Engineer: What surface of the target does this antibody Fv cover?

Analyst: It covers a patch of ribonuclease VapC where largely hydrophobic helices lie beside a loop rich in arginine and lysine. The structures and the effect of every mutation are inferred from computational predictions, not measured.

Engineer: Here is the target: MVDTSVLIDPPPEAAMPEEASVAAITLAELVAGVHATRDPNERAARQDRLHRVQATLEALPFDAEAARAYGRVFAAITGAGRKARGKRAIDLLIAATALSVGLPLYTRNIDDFSGLEGVVDIVEVRA

And the starting Fv: VH: QITLKESGPTLVKPTQTLTLTCTFSGFSLSDFLVSDSWIRQPPGKALEWLASILLNIINVYNPSLKSRLTVTKDTSKNQVVLTMTNMDPVDTATYYCARGKLEDFQYWGQGTLVTVSS VL: DIQMTQSPSSLSTSVGDRVTITCRASQDINYDLAWYQQKPGKAPKLLIYDADTLQSGVASRFSGSGSGTDFTFTISSLQPEDVATYFCQQGFPLSPTFGQGTKLEIK

Predicted complex (target, then binder):
Amino acid sequence: MVDTSVLIDPPPEAAMPEEASVAAITLAELVAGVHATRDPNERAARQDRLHRVQATLEALPFDAEAARAYGRVFAAITGAGRKARGKRAIDLLIAATALSVGLPLYTRNIDDFSGLEGVVDIVEVRA
Amino acid sequence: QITLKESGPTLVKPTQTLTLTCTFSGFSLSDFLVSDSWIRQPPGKALEWLASILLNIINVYNPSLKSRLTVTKDTSKNQVVLTMTNMDPVDTATYYCARGKLEDFQYWGQGTLVTVSS
Amino acid sequence: DIQMTQSPSSLSTSVGDRVTITCRASQDINYDLAWYQQKPGKAPKLLIYDADTLQSGVASRFSGSGSGTDFTFTISSLQPEDVATYFCQQGFPLSPTFGQGTKLEIK
């Protein structure tokens, strides 16, 4: 499963997982991003990216299993002394989705998931 | 400036279905991290959370009331709708809609008193 | 379901006095606690979130502290306009619950 940072700045195909999926939460974040800019060129670029993501990646729902997994993710973060607020809360909901379906989470921002080592398989994308 | 307003019936008979609408104005398009919620307060009692729509896509319900609750969002009208089935006199309360960031309730409507009686 | 227990249930004190209200969670909620003020016939007003962070536009005489299961709300110098009921609220895990409230009155 890939997060927003990978979708915005995708690596070469060889560095991507063989089959990529995305959290439904990440799609909602991309949709909100289309409306958050006043620049028509940037809005058009964000719309094009959203269309490509919807056409090529399976969206994974946030269901009851993901909600149960969120409790485990939240407990791990609080045990590490980190707060689960703002953008951090969105990242934890995405991590909970990955945990619920047993998939690794690919991100460019591995520090955003610090404290989840051993709970969710976090894979850093550097390419 | 964000404003919330609850609308719907103020008197409902036992066993009937309650439908309440929350209308939002002054909504910011940049606020992705939002939750839209329904909370009630029986006269002289504590607040009780009923349901939320998180990030516009995740519906969560109070487990003790889940079988009676449905929350939906009409994006074309900027409205969130609560449906609560099989109303009983113990459901008499002031019903609030609220908007916040996932885990708190920053903006509240004025509330609407719903009385359930024969 | 996480139960929130407030103490005291009511409090009567004088203008200028320090007011302390406590809230205990039935399990560890880390910093996931908010405090609200509610005046009669009005909706609640968010005062404090994340246990200790003051909401924008809220007077500096209000403060919060604590983590885990034990939390404290303080009014450093009570003002006449602070007469209200005060509630704590937790949101973990995506299932918010409220304390029963503390009714604050002036002697």

Numbering is sequential along each chain. HC and LC mark the binder's heavy and light chains, and residues with neither label are the target's. What does HC I57F do, in CDR-H2?

Analyst: It is predicted to weaken binding. The isoleucine rests against A24, I25 and A28 on a target helix, whereas the phenylalanine variant cannot be placed reliably. A rigid ring may be too bulky there.

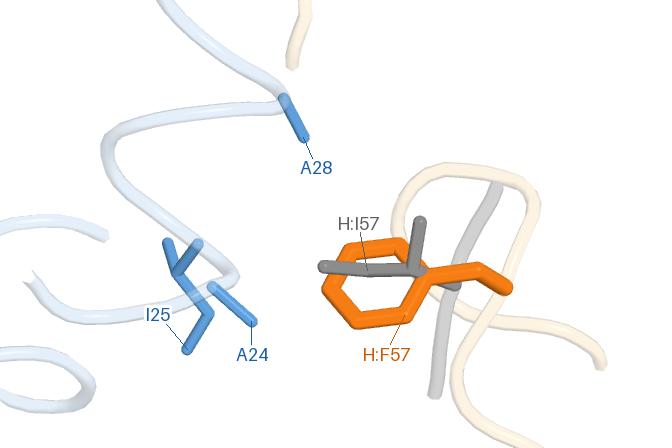
HC I57F beside target A24, I25 and A28, with the old side chain gray, the new one orange and target residues blue. These views use one predicted model apiece and draw its polar contacts as dashes; the description keeps to bonds found in a majority of the models.

Engineer: What about HC L33V, in CDR-H1?

Analyst: Computed binding goes down. Valine still meets I90, and the LC D50 backbone gains a hydrogen bond to K83, but HC F32 loses A28 and HC I57 loses I25. The shorter side chain seems to unsettle nearby packing.

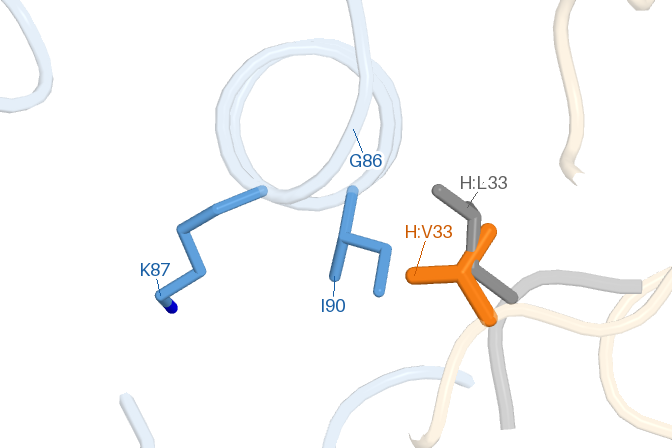
HC L33V with target G86, K87 and I90.

Engineer: And LC D32N, in CDR-L1?

Analyst: The modelled interface improves, and this variant becomes the current lead. Aspartate forms a salt bridge with R85, while neutral asparagine only grazes F74, A84 and R85. The contacts don't explain the gain, though a charge may be costly to bury beside F74.

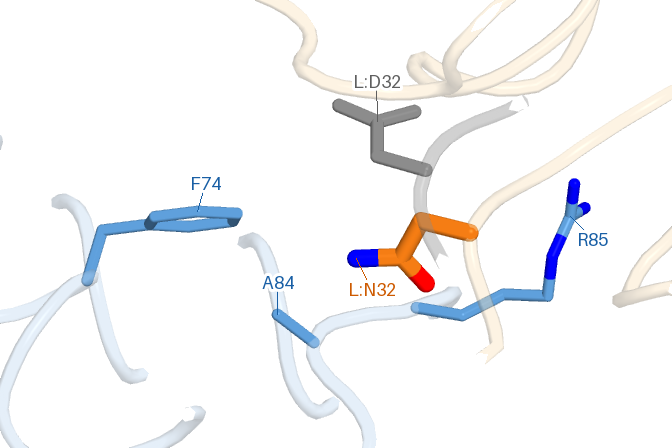
LC D32N with target F74, A84 and R85.

Engineer: On that lead, how does LC D50Y fare, in CDR-L2?

Analyst: It is expected to be a much weaker binder. The aspartate lies against R85 and pairs with its charge; with tyrosine, no dependable binding arrangement emerges. Lost charge and added bulk could both contribute.

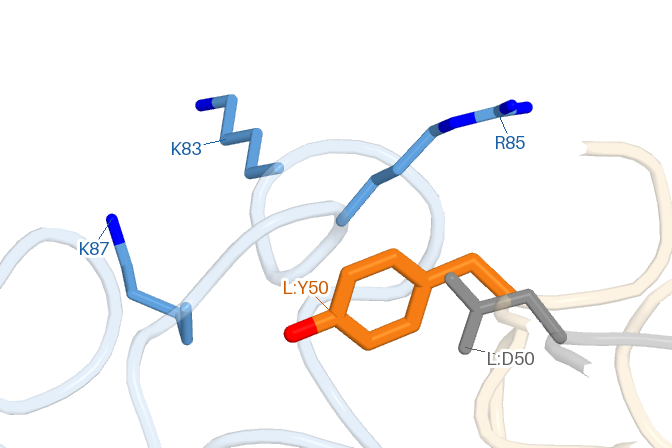
LC D50Y with target K83, R85 and K87.

Engineer: What happens with HC I57W?

Analyst: Computed binding drops sharply. In the current lead, isoleucine touches I25 and A28, but tryptophan leaves the Fv's placement uncertain. Together with the phenylalanine result, this suggests little room for aromatics against that helix.

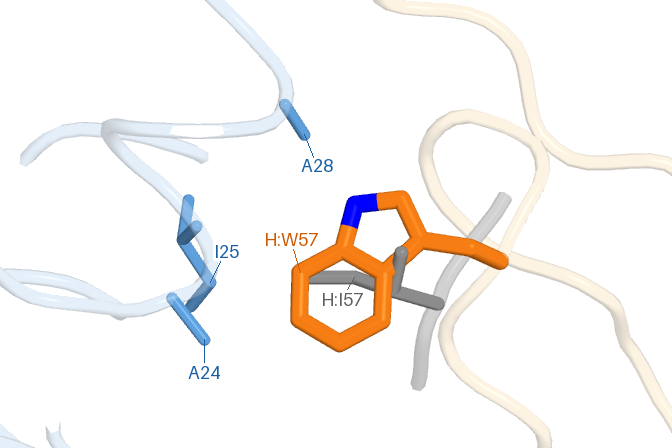
HC I57W with target A24, I25 and A28.

Engineer: And HC L102H, in CDR-H3?

Analyst: The modelled interface deteriorates badly. Leucine only brushes G86, A89 and I90, yet the histidine variant has no trustworthy docked position. A polar ring probably suits this nonpolar spot poorly, even where contact is light.

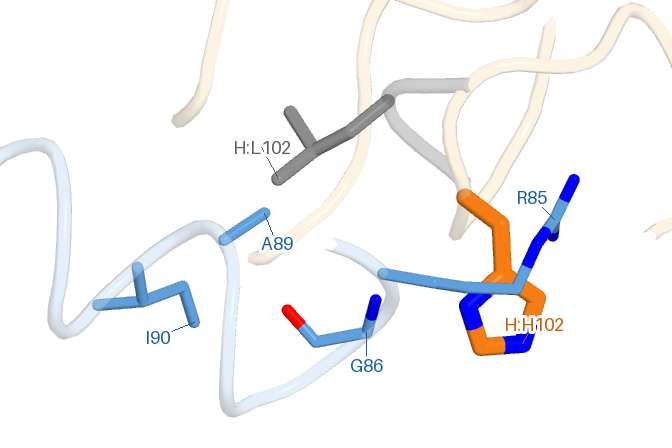
HC L102H laid onto the earlier design's pose, with target R85, G86, A89 and I90.

Engineer: What does HC I58M do, in CDR-H2?

Analyst: This mutation is predicted to weaken binding. Both side chains sit against I25 and F62, so the contacts give no reason. Flexible methionine may pay more to hold still than branched isoleucine.

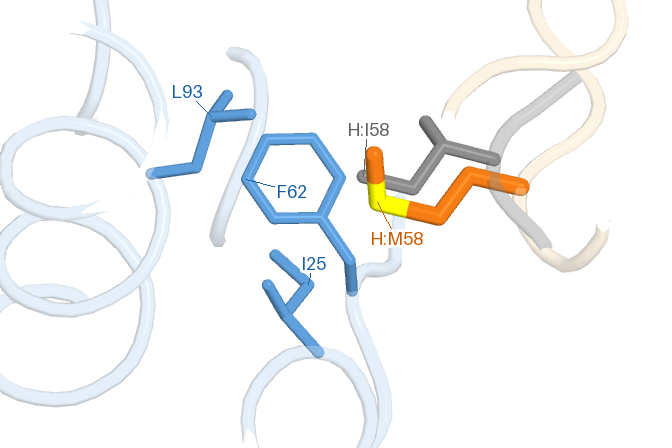
HC I58M with target I25, F62 and L93.

Engineer: How about LC N30A, in CDR-L1?

Analyst: Computed binding is essentially unchanged, and the current lead keeps asparagine. Its hydrogen bond to the R82 backbone gives way to alanine packing against T78, so that bond appears replaceable.

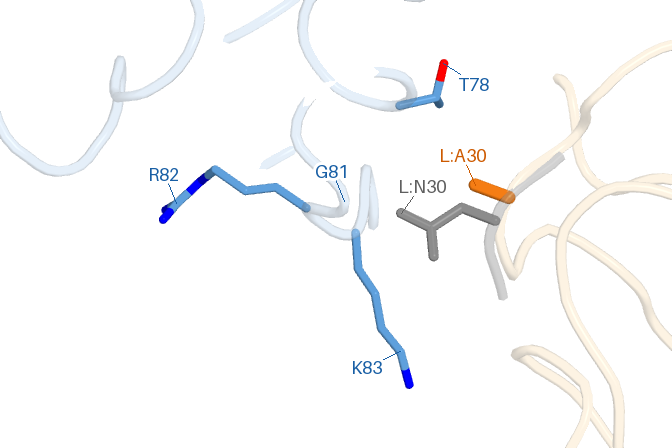
LC N30A with target T78, G81, R82 and K83.

Engineer: And HC L55V, in CDR-H2?

Analyst: That variant is expected to be a weaker binder. Leucine reaches I90, while valine merely skims A28. The light chain gains some contacts, but hydrogen bonds from HC E103 and LC N30 to the G86 and R82 backbones disappear. Leucine's extra length probably matters.

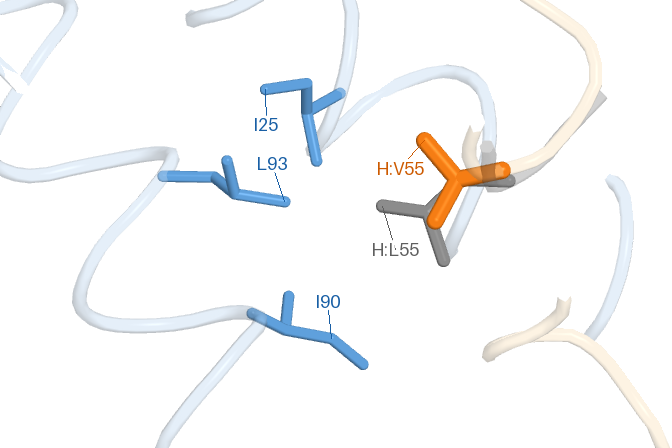
HC L55V with target I25, I90 and L93.

Engineer: What comes of HC E103F, in CDR-H3?

Analyst: Computed binding goes down steeply. Glutamate lies along R85, forms a salt bridge with it and hydrogen-bonds to the G86 backbone. Phenylalanine finds no lasting partner. HC D104 also loses its bridge to R85, although LC D52 gains one. An acid seems better suited to this basic loop than a large hydrophobic ring.

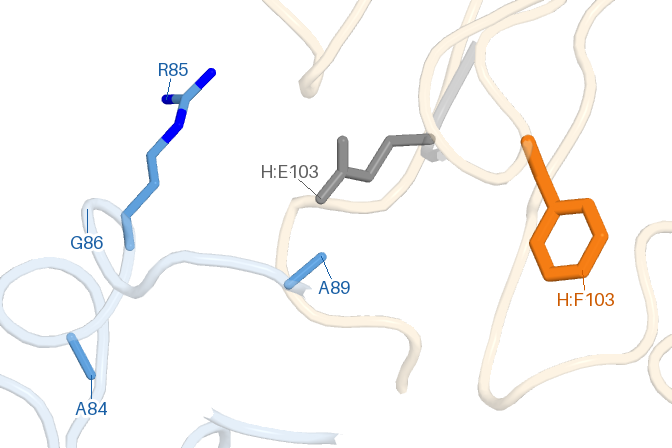
HC E103F with target A84, R85, G86 and A89.

Engineer: What about LC N32Q?

Analyst: It is predicted to strengthen binding and is carried forward. Where asparagine hardly reaches F74, glutamine settles against the ring, plausibly because it is one methylene longer. Packing also appears between LC N30 and G81, LC P93 and Y70, and LC L94 and A67.

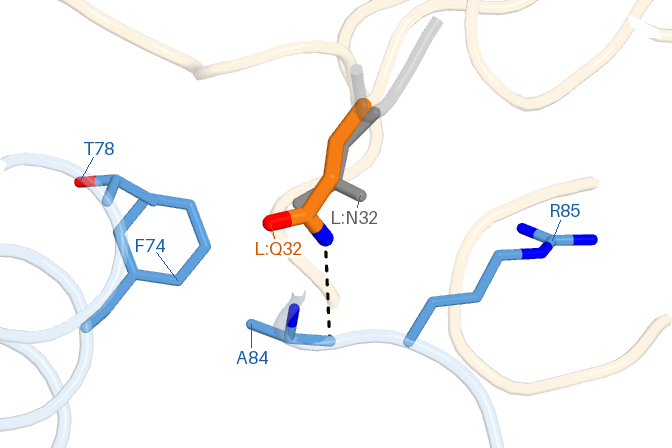
LC N32Q with target F74, T78, A84 and R85.

Engineer: And HC L33R?

Analyst: Computed binding goes up, making this the current lead. Leucine touches G86 and I90; arginine keeps I90 and adds a salt bridge with E29. Its long stem and charged tip may serve both neighbours, as valine cannot. HC L55 and HC L102 gain packing too, while HC E103 trades R85 and G86 for A89.

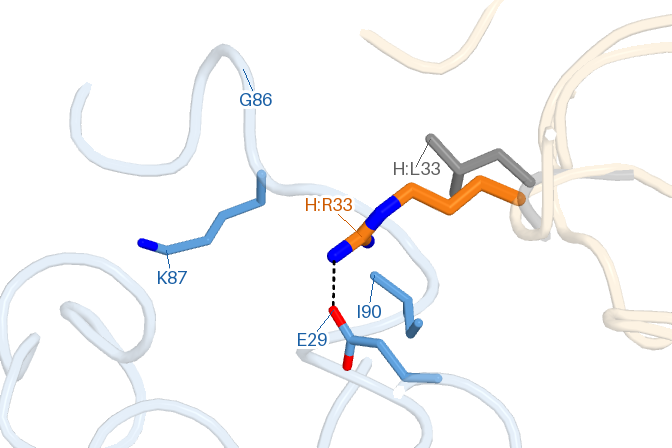
HC L33R with target E29, G86, K87 and I90.

Engineer: How does LC N30T fare?

Analyst: The modelled interface deteriorates severely. Threonine keeps the contact with T78 but lacks asparagine's hydrogen bond, now to the G81 backbone. LC D28 loses T78 and HC L102 loses I90, while HC E103 returns to R85. Since alanine is tolerated in an earlier lead, threonine's branched shape is a likelier cause than the missing bond alone.

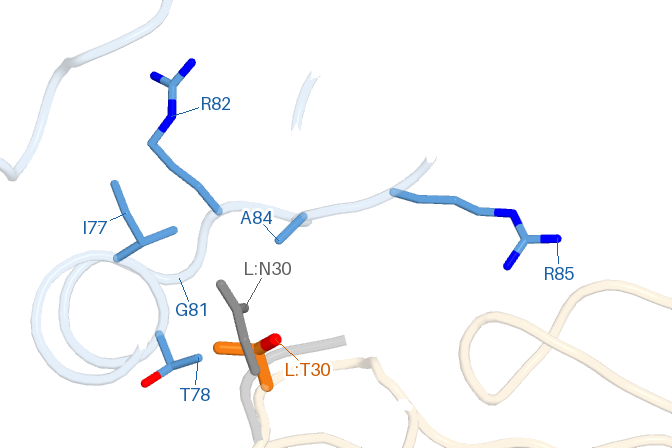
LC N30T with target I77, T78, G81, R82, A84 and R85.

Engineer: What does LC D52Y do, in CDR-L2?

Analyst: It is predicted to weaken binding greatly. Aspartate forms a salt bridge with R85 in the current lead, whereas tyrosine holds no persistent contact. HC E103 and HC D104 pair with R85 instead, and CDR-H3 loses packing on A89 and I90. Removing one acid may thus rearrange contacts across both chains.

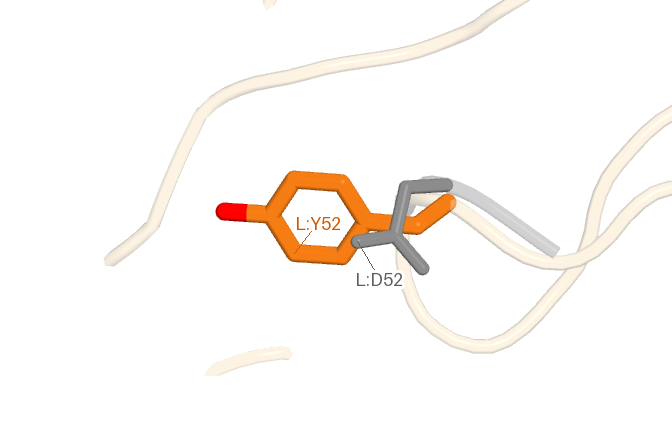
LC D52Y, with the old binder laid onto the new pose and no target residue near enough to draw.

Engineer: And LC F92N, in CDR-L3?

Analyst: This variant is expected to be a stronger binder and becomes the current lead. Asparagine meets Y70 and F74, just as phenylalanine does. Elsewhere, HC I58 gains L93, and HC K101 and HC D104 engage R85 as LC Y31 and LC D52 release it. The smaller residue may let the Fv seat better.

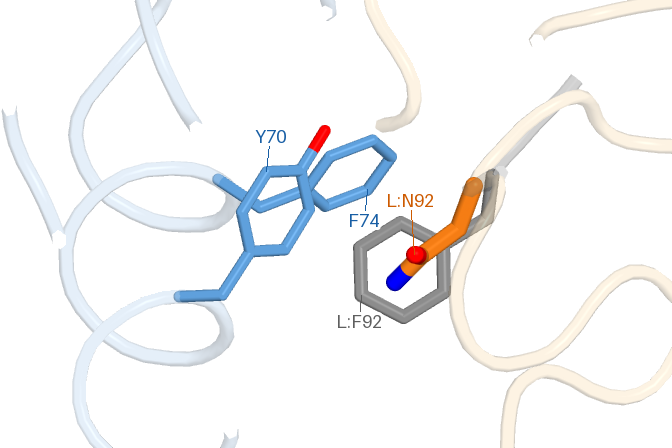
LC F92N with target Y70 and F74.

Engineer: What happens with HC L102R?

Analyst: Computed binding goes down a long way. Leucine now rests on A89 and I90, but arginine makes no stable contact and the Fv shifts. CDR-L1 gains contacts, while HC K101 and HC D104 lose R85. As with histidine, a polar side chain seems a poor match for this patch.

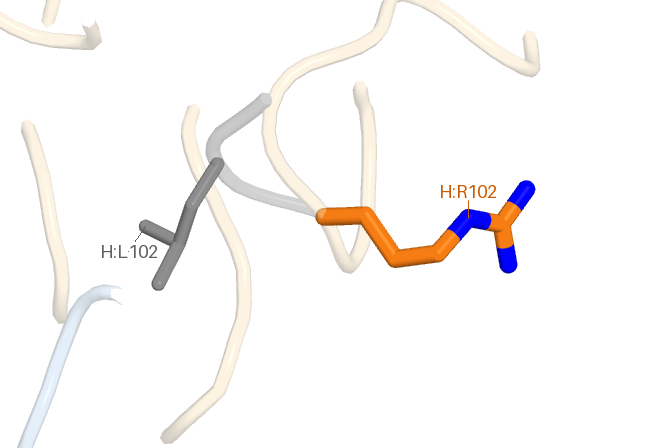
HC L102R, with the old binder laid onto the new pose and no target residue near enough to draw.

Engineer: How about LC D50E?

Analyst: Predicted binding stays about level, so the current lead stands. Either acid hydrogen-bonds to R82 through its own backbone, which may explain the tolerance, along with the preserved charge. HC I58 loses L93 at no apparent cost.

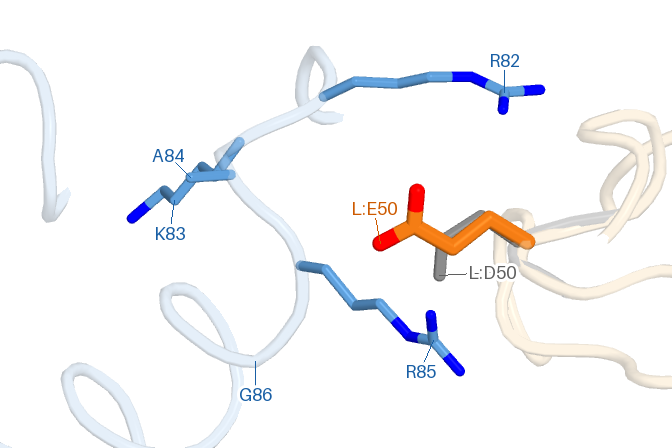
LC D50E with target R82, K83, A84, R85 and G86.

Engineer: Which design ranks best overall?

Analyst: The one carrying HC L33R, LC F92N and LC D32Q, reached by way of asparagine. It has a confidently modelled interface and is expected to be a much stronger binder than the start.

Its sequence is: VH: QITLKESGPTLVKPTQTLTLTCTFSGFSLSDFRVSDSWIRQPPGKALEWLASILLNIINVYNPSLKSRLTVTKDTSKNQVVLTMTNMDPVDTATYYCARGKLEDFQYWGQGTLVTVSS VL: DIQMTQSPSSLSTSVGDRVTITCRASQDINYQLAWYQQKPGKAPKLLIYDADTLQSGVASRFSGSGSGTDFTFTISSLQPEDVATYFCQQGNPLSPTFGQGTKLEIK

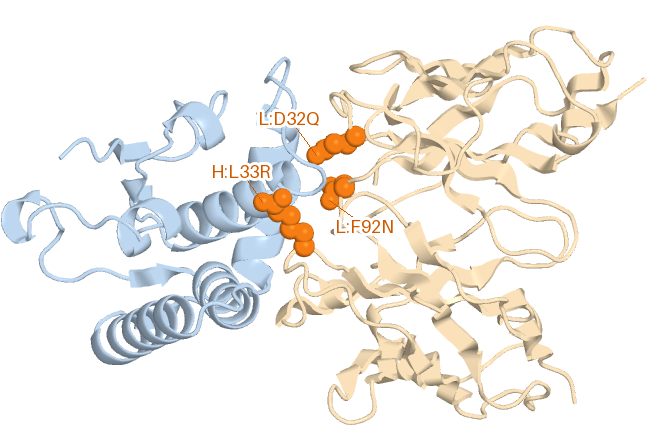
The final complex, with the target pale blue, the binder pale orange and side chains that differ from the start as orange spheres.

Engineer: So what does this target want from a binder?

Analyst: The predictions favor hydrophobic heavy-chain packing around I25, A28, F62, A89 and I90, supplied by HC F32, HC L55, HC I57, HC I58 and HC L102. They favor arginine at HC 33, although in the final model it lies against K87 and I90 without the E29 salt bridge, so reach may matter as much as charge.

Around Y70 and F74, they favor neutral amides, LC Q32 and LC N92, alongside LC P93 and LC L94. Near the basic loop they favor keeping the acids: HC D104 pairs with R85 and LC D52 with R82, HC 103 prefers glutamate to phenylalanine, and LC 50 accepts either acid. LC Y31 adds hydrogen bonds to R88 and the K83 backbone.

The predictions argue against aromatics at HC 57, HC 103, LC 50 and LC 52, histidine or arginine at HC 102, shortening to valine at HC 33 or HC 55, methionine at HC 58, and threonine at LC 30.